Reading an antibody interface on a bacterial thioesterase

The target is a bacterial thioesterase, an enzyme that hydrolyzes thioester bonds. The binder is an antibody Fv, with its VH and VL chains each numbered sequentially rather than by an antibody scheme.

Target sequence: MEPFEQTIEVTEAHLDELQHVNNVQYLQWVQDIAGAHWQSLIAGKTEAFGLWVVRSHHIEYKRQAKLGDSLRVATHVELTAGFMSERKVRFYLVDSTTLVAQCSTQWCYLDPTTQKLLRIPETIHRLFA

Starting design: VH: EVQLVESGGGLVQPGRSLRLSCAASGFTFSTYNMHWVRQAPGKGLEWVSGIKPDGSSTDYADSVKGRFTISRDNAKNSLYLQMNSLRAEDTALYYCAKLTPLDLSSKSADYYWGQGTLVTVSS VL: DIQMTQSPSSLSASVGDRVTITCRASQSIYYNLNWFQHKPGKAPKLLIYGTFRLQSGVPSRFSGSGSGTDFTLTISSLQPEDFATYYCQQGYEPSPYTFGQGTKLEIK

A model of the two together, with the target as the first chain:
């Protein structure tokens, strides 16, 4: 599967007191790129989809990023089974294989009305393939 | 309100120098990458140069490397482009720009441009 | 550098027409494609960022699509204020951020 990738820029709002990207900020970006990728997959489709909710994150921080750095953010769905999907997100310095951070996120698929777990349909499996 | 106002353009002879300025207001200038982009008569937009917030890293289009120098003065909220050894092909409208890449969390992007300052290089 | 090629270079259209402008990148830029509108005497204006995201204040008749190397800007019903030159710009590789050569949209 080819990853969904976007370039972002580190601004002052992203920094902690040490002038590096705040560790919590990476989790915000993880959720944001997952949303952007999902929107790119369902764009133009008329069917009703369920709701994605995070169950867990596992994130590793490898290198600091600073004000004005550009980061290449890559995401893909690694595994989809039952009610759950595992999404990978990796952050790199632009034009580099230098890994800044990486995250694995477990997402649950829910019925938006009942909020009960909903089996991921084959149509979604095909979107993630 | 974000404003970027370029100045310093004019008519110059080939081989001469010119310094462009850009006055910024309405945002925290010192925290953003800043850029120069130009448009030659009848041509499209061409990125010229960029500079990091603290001035520590600069970059240039191949067409201007070694001749142009970007700089900034964060205390004055100002961006500069020193243009040396000017050539006829440097004739263009020069824009100061804040070209922040996609903000994944925002519903809008912060891409701002000035009105441009005209540089004409002619004998 | 990543080369951006727009098509067509110019076109004539009438108010109310559906207009499509394409942009091709020399290598994959994934979804890092922006569209700008540029009118004479004015600063360029961002319309679409991240391929399909509409900038705040931009009318919903503008839309973007595509991925990888092939991208499209669509104006669903052309208005008098839409006559301008349109540029795509890749935001994947920041030095240099390259632009397409532009598409001039003129009144028929």
């Amino acid at each position: 599967m080819e990853p969904f990738e976007q370039t972002i820029e580190v601004t002052e709002a992203h920094l902690d007191e040490l002038q590096h990207v705040n560790n919590v900020q990476y989790l915000q970006w993880v959720q944001d790129i997952a949303g952007a990728h999902w929107q790119s997959l369902i764009a133009g489709k008329t069917e009703a989809f369920g709701l994605w909710v995070v169950r867990s994150h596992h994130i590793e921080y490898k290198r600091q990023a600073k004000l004005g750095d550009s980061l290449r953010v890559a995401t893909h769905v690694e595994l989809t089974a039952g009610f759950m999907s595992e999404r990978k997100v990796r952050f790199y310095l632009v034009d580099s294989t230098t890994l800044v951070a990486q995250c694995s996120t477990q997402w649950c698929y829910l019925d938006p009305t009942t909020q009960k777990l909903l089996r991921i349909p084959e149509t979604i499996h095909r979107l993630f393939a | 309100e974000v404003q970027l106002v370029e100045s310093g353009g004019g008519l110059v002879q080939p081989g001469r120098s010119l310094r462009l300025s850009c006055a910024a207001s309405g945002f925290t200038f010192s925290t953003y990458n800043m850029h120069w982009v130009r448009q030659a008569p009848g041509k499209g937009l061409e990125w010229v140069s960029g500079i990091k917030p603290d001035g520590s890293s600069t970059d240039y289009a191949d067409s201007v490397k070694g001749r142009f120098t970007i700089s900034r003065d964060n205390a004055k909220n100002s961006l500069y482009l020193q243009m040396n050894s000017l050539r006829a092909e440097d004739t263009a409208l020069y824009y100061c720009a804040k070209l922040t890449p996609l903000d994944l969390s925002s519903k809008s992007a912060d891409y701002y441009w000035g009105q441009g300052t005209l540089v004409t290089v002619s004998s | 550098d990543i080369q951006m090629t727009q098509s067509p270079s110019s076109l004539s259209a009438s108010v109310g027409d559906r207009v499509t402008i394409t942009c091709r990148a020399s290598q994959s830029i994934y979804y890092n494609l922006n569209w700008f509108q540029h009118k004479p005497g004015k600063a360029p204006k961002l319309l679409i960022y991240g391929t399909f995201r509409l900038q705040s204040g931009v009318p919903s008749r503008f839309s973007g699509s595509g991925s990888g190397t092939d991208f499209t800007l669509t104006i669903s019903s052309l208005q008098p204020e839409d006559f301008a030159t349109y540029y795509c710009q890749q935001g994947y590789e920041p030095s240099p951020y390259t632009f397409g050569q532009g598409t001039k949209l003129e009144i028929k």

The site centers on the target's strand from Phe4 to Glu9, flanked by helices and by a second strand running from Gly68 to Arg72. Its surface mixes acidic side chains with nonpolar patches. At the start, VH lies over target Glu9, Leu67 and Trp29, while VL meets the beginning of the strand. All structures and binding outcomes here come from a computer model, not from measurement. Each trial is compared with the parent, the best design so far.

1. In which direction does VH Leu102→Phe push binding? Prediction: upward. In CDR-H3, the leucine only grazes target Gln6, whereas the phenylalanine rests against it. A broad, flat ring plausibly covers the glutamine better. Elsewhere, VH Lys52 gains a salt bridge to target Asp95 and VH Asp103 a hydrogen bond to target His14, so some of the benefit may be indirect. Phe102 is carried forward.

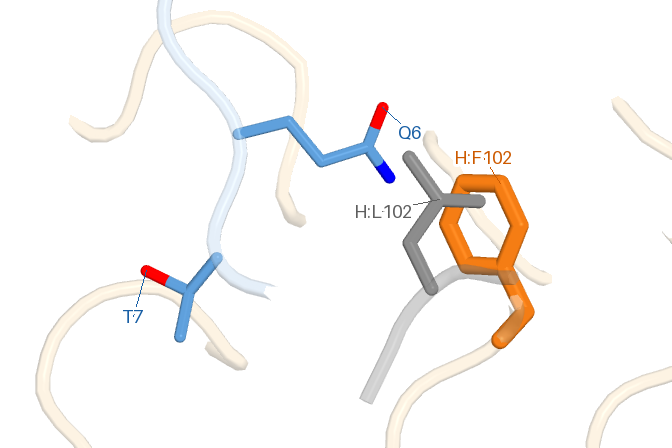
VH Leu102→Phe beside target Gln6 and Thr7, with the old side chain in gray, the new one in orange and target residues in blue. Here and below, any dashes link polar atoms that lie close in one sampled model; the discussion ignores those that don't recur across predictions.

2. Does VH Thr100→Lys / VL Tyr30→Met help or harm binding? Prediction: it harms it greatly, leaving no reliable bound structure. In the parent, Thr100 of CDR-H3 touches and hydrogen-bonds to target Glu9, and Tyr30 of CDR-L1 lies against target Pro3 and Glu5. Lysine looks like a natural partner for glutamate, but it may be too long for a space that suits threonine. Methionine also gives up a ring. Either change could be responsible, and neither is kept.

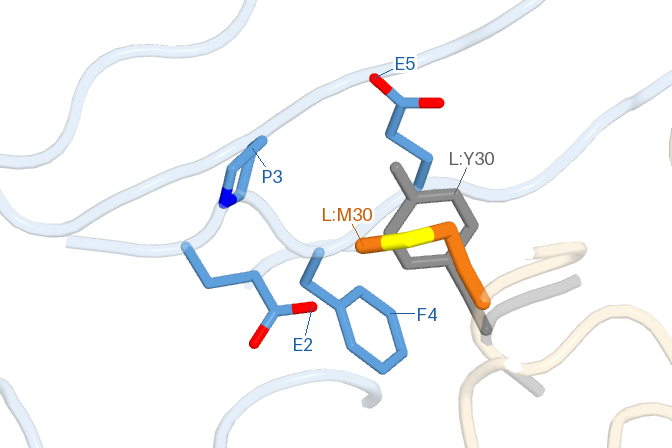
VL Tyr30→Met near target Glu2, Pro3, Phe4 and Glu5.

3. Would VL Tyr30→Phe / Asn32→Ser compromise the hold on the target? Prediction: unlikely; the hold probably tightens. Without its hydroxyl, the ring at position 30 shifts from target Pro3 to Phe4, a good nonpolar partner, while staying against Glu5. Further along CDR-L1, the shorter serine gives up asparagine's hydrogen bonds to the backbone of target Glu5 and Thr7 and only brushes Gln6. VL Tyr92 gains a backbone hydrogen bond with target Arg72. The pair enters the parent together, although that does not show that each mutation helps.

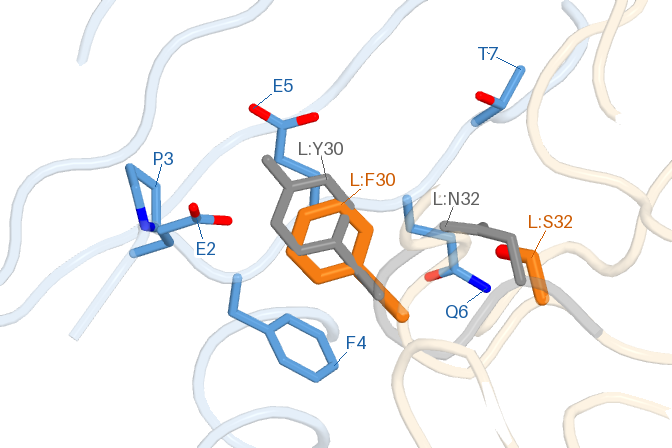
VL Tyr30→Phe / Asn32→Ser along the target from Glu2 to Thr7.

4. Would ordering VL Glu93→Ile give a better binder than the parent? Prediction: no, a worse one. This CDR-L3 glutamate forms a salt bridge with target Arg72, and isoleucine finds no lasting contact in its place. VL Tyr92 also loses its backbone hydrogen bond with that arginine. The charge pair probably helps seat the whole loop, which a hydrocarbon side chain cannot do in the same way. Glu93 stays.

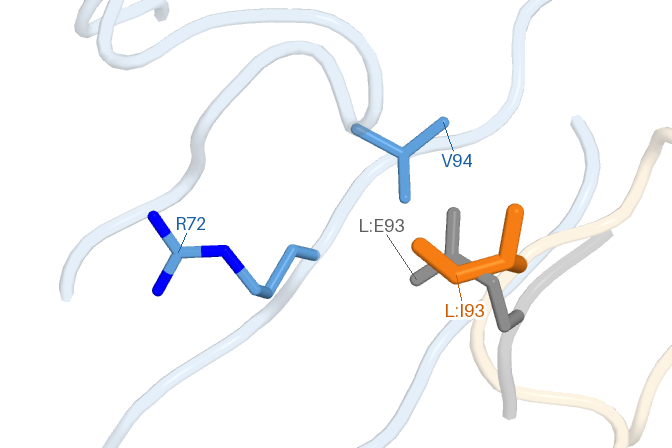
VL Glu93→Ile near target Arg72 and Val94.

5. Which way does VL Phe52→Tyr / Pro94→Phe move binding? Prediction: sharply downward, with no dependable placement on the target. Phe52 in CDR-L2 has no regular target contact in the parent, while Pro94 in CDR-L3 sits against target Val94. Replacing proline both frees the backbone and adds bulk at an existing contact, making it the likelier culprit, though it is not tested alone. The parent is unchanged.

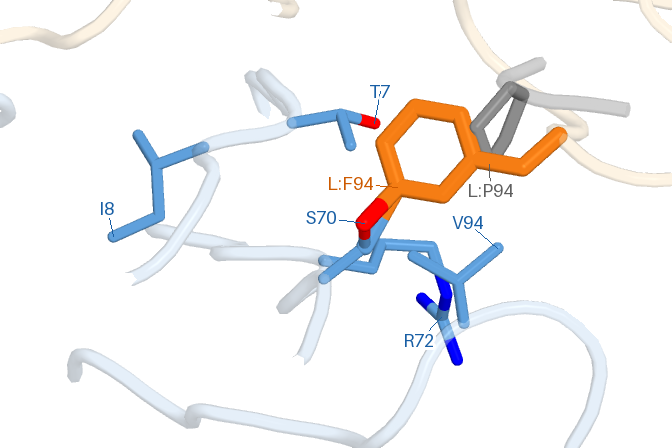
VL Pro94→Phe among target Thr7, Ile8, Ser70, Arg72 and Val94.

6. Is VL Gly91→Tyr a help or a harm to binding? Prediction: neither, really. The CDR-L3 glycine hardly reaches target Thr7, while tyrosine lies against it and hydrogen-bonds to target Gln6. However, VH Phe102 loses its packing on Gln6, VL Phe30 leaves target Phe4, and VH Lys52 parts from target Asp95. The gains and losses appear to cancel, and the parent keeps glycine.

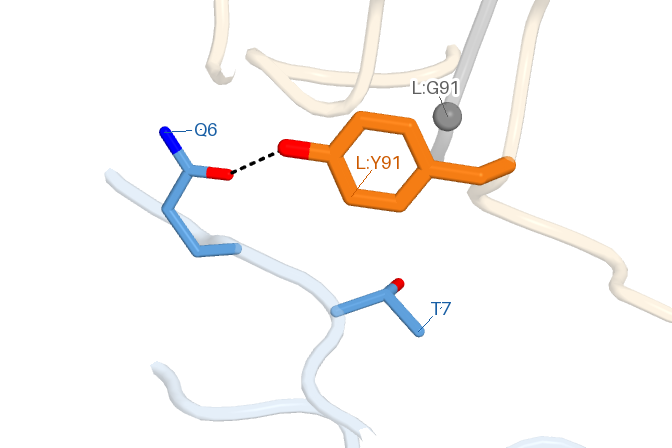
VL Gly91→Tyr beside target Gln6 and Thr7.

7. Is VL Glu93→Gln likely to loosen the hold on the target? Prediction: yes, it probably does. Glutamine has nearly the shape of glutamate but no charge, and it makes no persistent target contact. The salt bridge to target Arg72 disappears, as does the hydrogen bonding between that arginine and VL Tyr92. With both isoleucine and glutamine falling short, negative charge looks like the useful property here. Glu93 again stays.

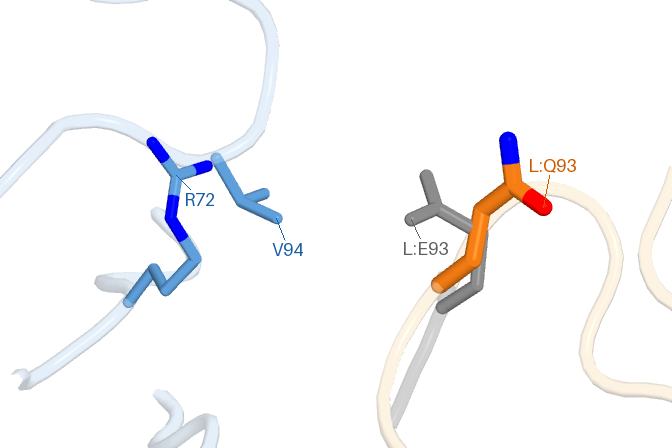
VL Glu93→Gln near target Arg72 and Val94.

8. Would VL Phe30→Arg / Glu93→Trp / Tyr97→Ser be a better binder to order? Prediction: no, a far worse one, for which no trustworthy complex emerges. The set removes the ring that meets target Phe4 and Glu5, the acid that pairs with target Arg72, and a CDR-L3 tyrosine with no stable target contact. Trials 4 and 7 suggest that losing Glu93 contributes, but the rest of the blame cannot be divided. All three are discarded.

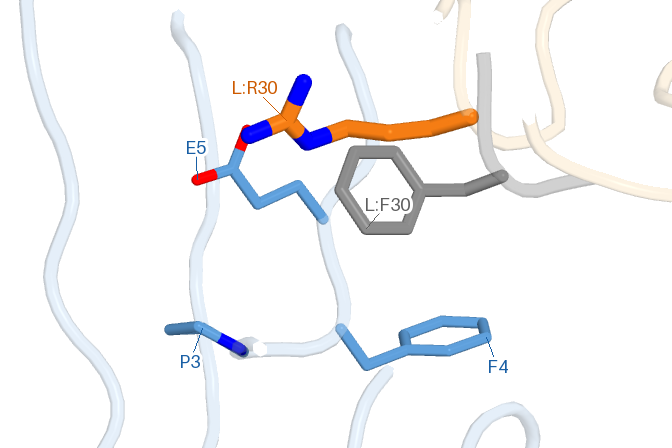
VL Phe30→Arg, with the variant laid onto the earlier design's pose, near target Pro3, Phe4 and Glu5.

9. In which direction does VH Thr28→Arg / VL Ser32→Asn / VL Thr51→Ala take binding? Prediction: upward. In CDR-H1, threonine scarcely touches target Glu12, while the long, positive arginine lies along it and forms a salt bridge. The restored Asn32 again packs against target Gln6 and hydrogen-bonds to the backbone of Glu5 and Thr7, a job well suited to an amide. Position 51 in CDR-L2 makes no sustained target contact either way. The first two mutations offer plausible explanations, but none is isolated. All three are carried forward.

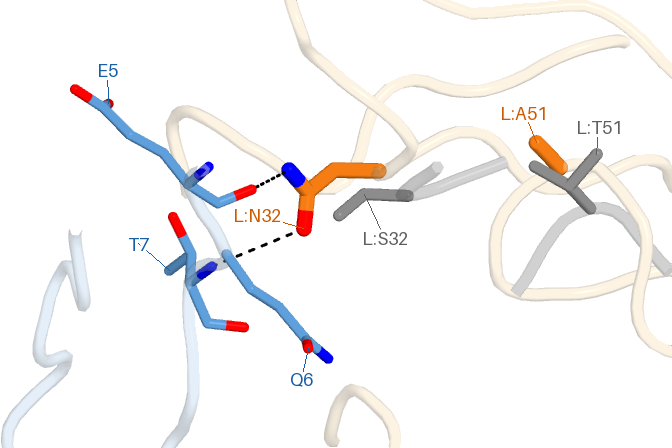
VL Ser32→Asn / Thr51→Ala, shown with target Glu5, Gln6 and Thr7.

10. On this parent, does VL Gly91→Tyr help or harm binding? Prediction: it helps. Where glycine only skims target Thr7, tyrosine again hydrogen-bonds to target Gln6, this time without the losses seen in trial 6. VH Asp103 also gains a backbone hydrogen bond with target Trp29 and moves away from the like-charged target Asp32. The mutations from trial 9, perhaps the restored Asn32, seem to provide a setting that accommodates the ring. A neutral mutation can be worth retesting on a new parent. Tyr91 is kept.

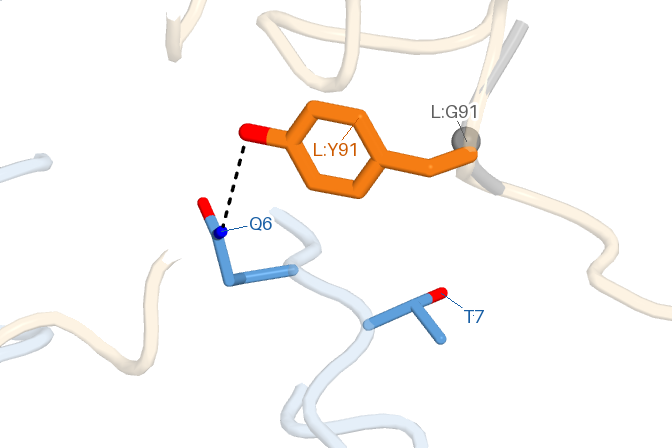
VL Gly91→Tyr next to target Gln6 and Thr7.

11. Would VH Ala109→Pro / VL Tyr31→Met weaken the binder's grip? Prediction: unlikely; the grip probably firms. Methionine in CDR-L1 meets the same target residues as tyrosine, Phe4 and Ser40, and its flexible chain may fit them more easily. Position 109 has no consistent target contact before or after, though proline could stiffen CDR-H3. VL Asn32 adds a hydrogen bond to target Gln6, and VH Arg28 packs against target Glu12. The contacts do not reveal which mutation matters, and both join the parent.

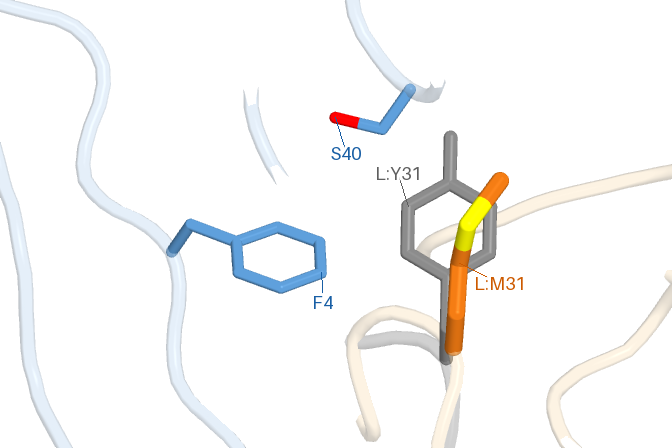
VL Tyr31→Met beside target Phe4 and Ser40.

12. Would ordering VH Arg28→Gly / VL Tyr92→Asp improve on the parent? Prediction: no, it gives a weaker binder. Glycine abandons the packing and salt bridge with target Glu12. In CDR-L3, aspartate keeps the backbone hydrogen bonds with target Thr7 and Arg72 and adds a salt bridge to Arg72. But it lacks tyrosine's hydrogen bond to target Glu5 and the ring's packing on Glu5 and Arg72. The new charge pair apparently cannot repay the combined losses, so the parent stands.

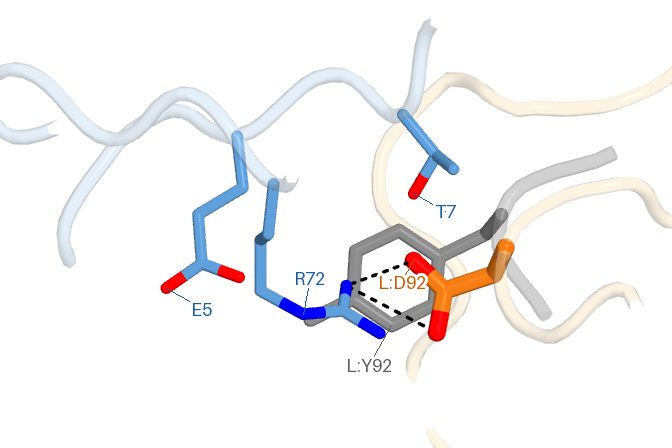
VL Tyr92→Asp among target Glu5, Thr7 and Arg72.

13. Where does VH Pro53→Gln / Pro101→Lys send binding? Prediction: steeply downward. In CDR-H2, Pro53 covers target Leu67 and Gly68, whereas glutamine retains only Leu67. In CDR-H3, lysine touches target Glu9 as proline does and adds a hydrogen bond to target Ser70, but forms no salt bridge with Glu9. Meanwhile, VH Thr100 loses its hydrogen bond to Glu9 and VH Tyr32 leaves target Thr11. One or both prolines may hold their loops in a shape that fits the target. Both remain.

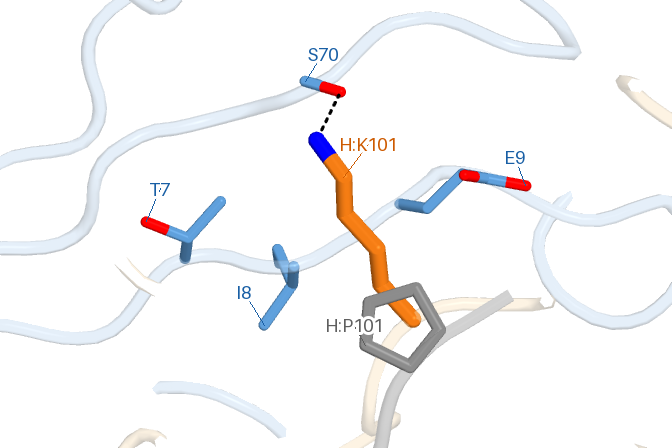
VH Pro101→Lys near target Thr7, Ile8, Glu9 and Ser70.

14. Does VH Thr31→Glu aid or hinder binding? Prediction: neither, to any real extent. The CDR-H1 threonine rests against target Glu12 and Leu67. Glutamate touches only Glu12, placing two negative charges close together, and VH Arg28 loses its packing and salt bridge there. The contacts do not explain why this costs so little, but they caution against giving Arg28 much credit for trial 9. The parent keeps threonine.

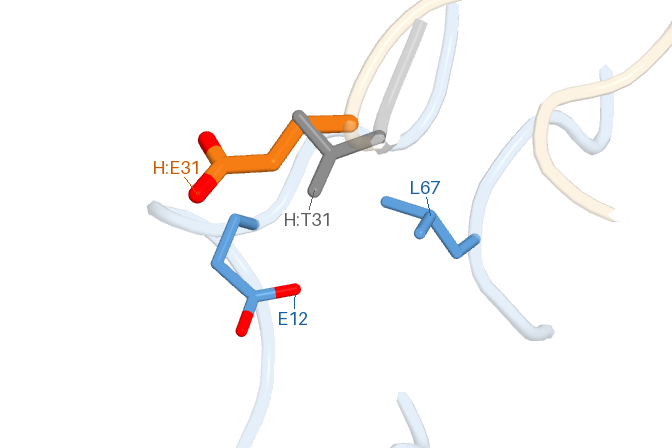
VH Thr31→Glu beside target Glu12 and Leu67.

15. Would VL Arg53→Gln / Tyr92→Pro / Glu93→Ser compromise the hold? Prediction: yes, and severely. Proline, which has no backbone amide hydrogen to donate, keeps none of Tyr92's contacts with target Glu5, Thr7 and Arg72. Serine trades the Arg72 salt bridge for a hydrogen bond to target Ser70. In CDR-L2, position 53 goes from grazing target Ala36 to hydrogen-bonding with target Gln6, which suggests that the binder has shifted. Losing the CDR-L3 anchors is a likely cause, though the mutations are not separated. None is adopted.

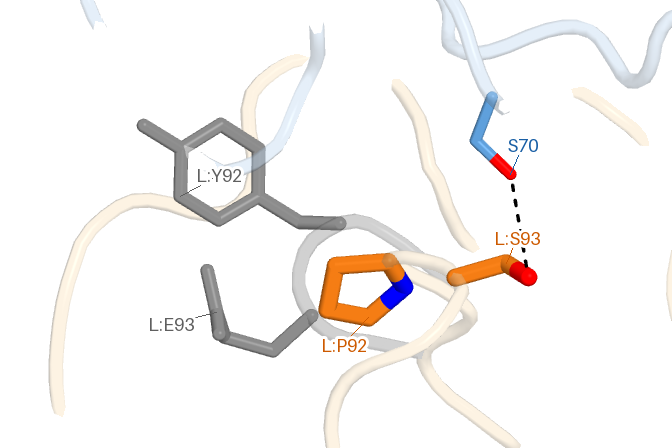
VL Tyr92→Pro / Glu93→Ser near target Ser70, with the old binder laid onto the new pose.

The best design overall comes from trial 11. It has a confidently modelled interface and is predicted to bind far better than the start. It carries VH Thr28→Arg / Leu102→Phe / Ala109→Pro and VL Tyr30→Phe / Tyr31→Met / Thr51→Ala / Gly91→Tyr.

Final design: VH: EVQLVESGGGLVQPGRSLRLSCAASGFRFSTYNMHWVRQAPGKGLEWVSGIKPDGSSTDYADSVKGRFTISRDNAKNSLYLQMNSLRAEDTALYYCAKLTPFDLSSKSPDYYWGQGTLVTVSS VL: DIQMTQSPSSLSASVGDRVTITCRASQSIFMNLNWFQHKPGKAPKLLIYGAFRLQSGVPSRFSGSGSGTDFTLTISSLQPEDFATYYCQQYYEPSPYTFGQGTKLEIK

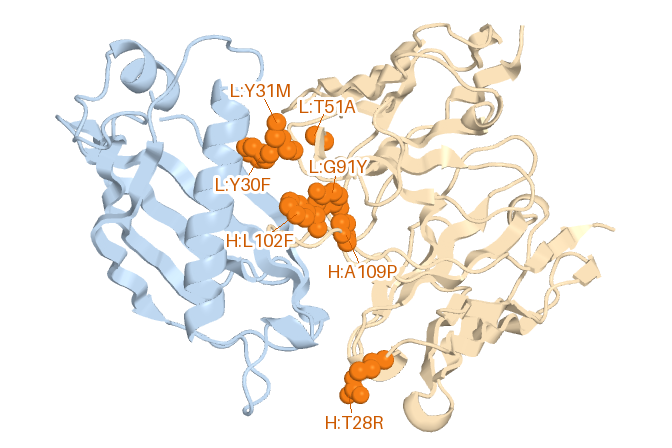
The whole final complex, with the target in pale blue, the binder in pale orange and side chains that differ from the start as orange spheres.

What does this target want from a binder? The predictions favor hydrogen bonds along its Glu5 to Glu9 strand, supplied by VL Asn32 and Tyr92 and by VH Asn33 and Thr100. They favor an acid at VL 93 opposite target Arg72, phenylalanine at VH 102 near target Gln6, and, in the right setting, tyrosine at VL 91. The best model also places nonpolar VL Phe30 and Met31 against target Phe4, VH Leu104 against target Ile8, Trp29 and Ile33, and VH Lys52 against target Asp69 and Asp95. The salt bridge from VH Arg28 to target Glu12 appears dispensable.

The clearest thing the predictions advise against is removing the charge at VL 93. On weaker evidence from combined mutations, they also disfavor losing the ring at VL 30 or 92, replacing the prolines at VH 53, VH 101 and VL 94, and putting lysine at VH 100 or 101 simply because target Glu9 is close.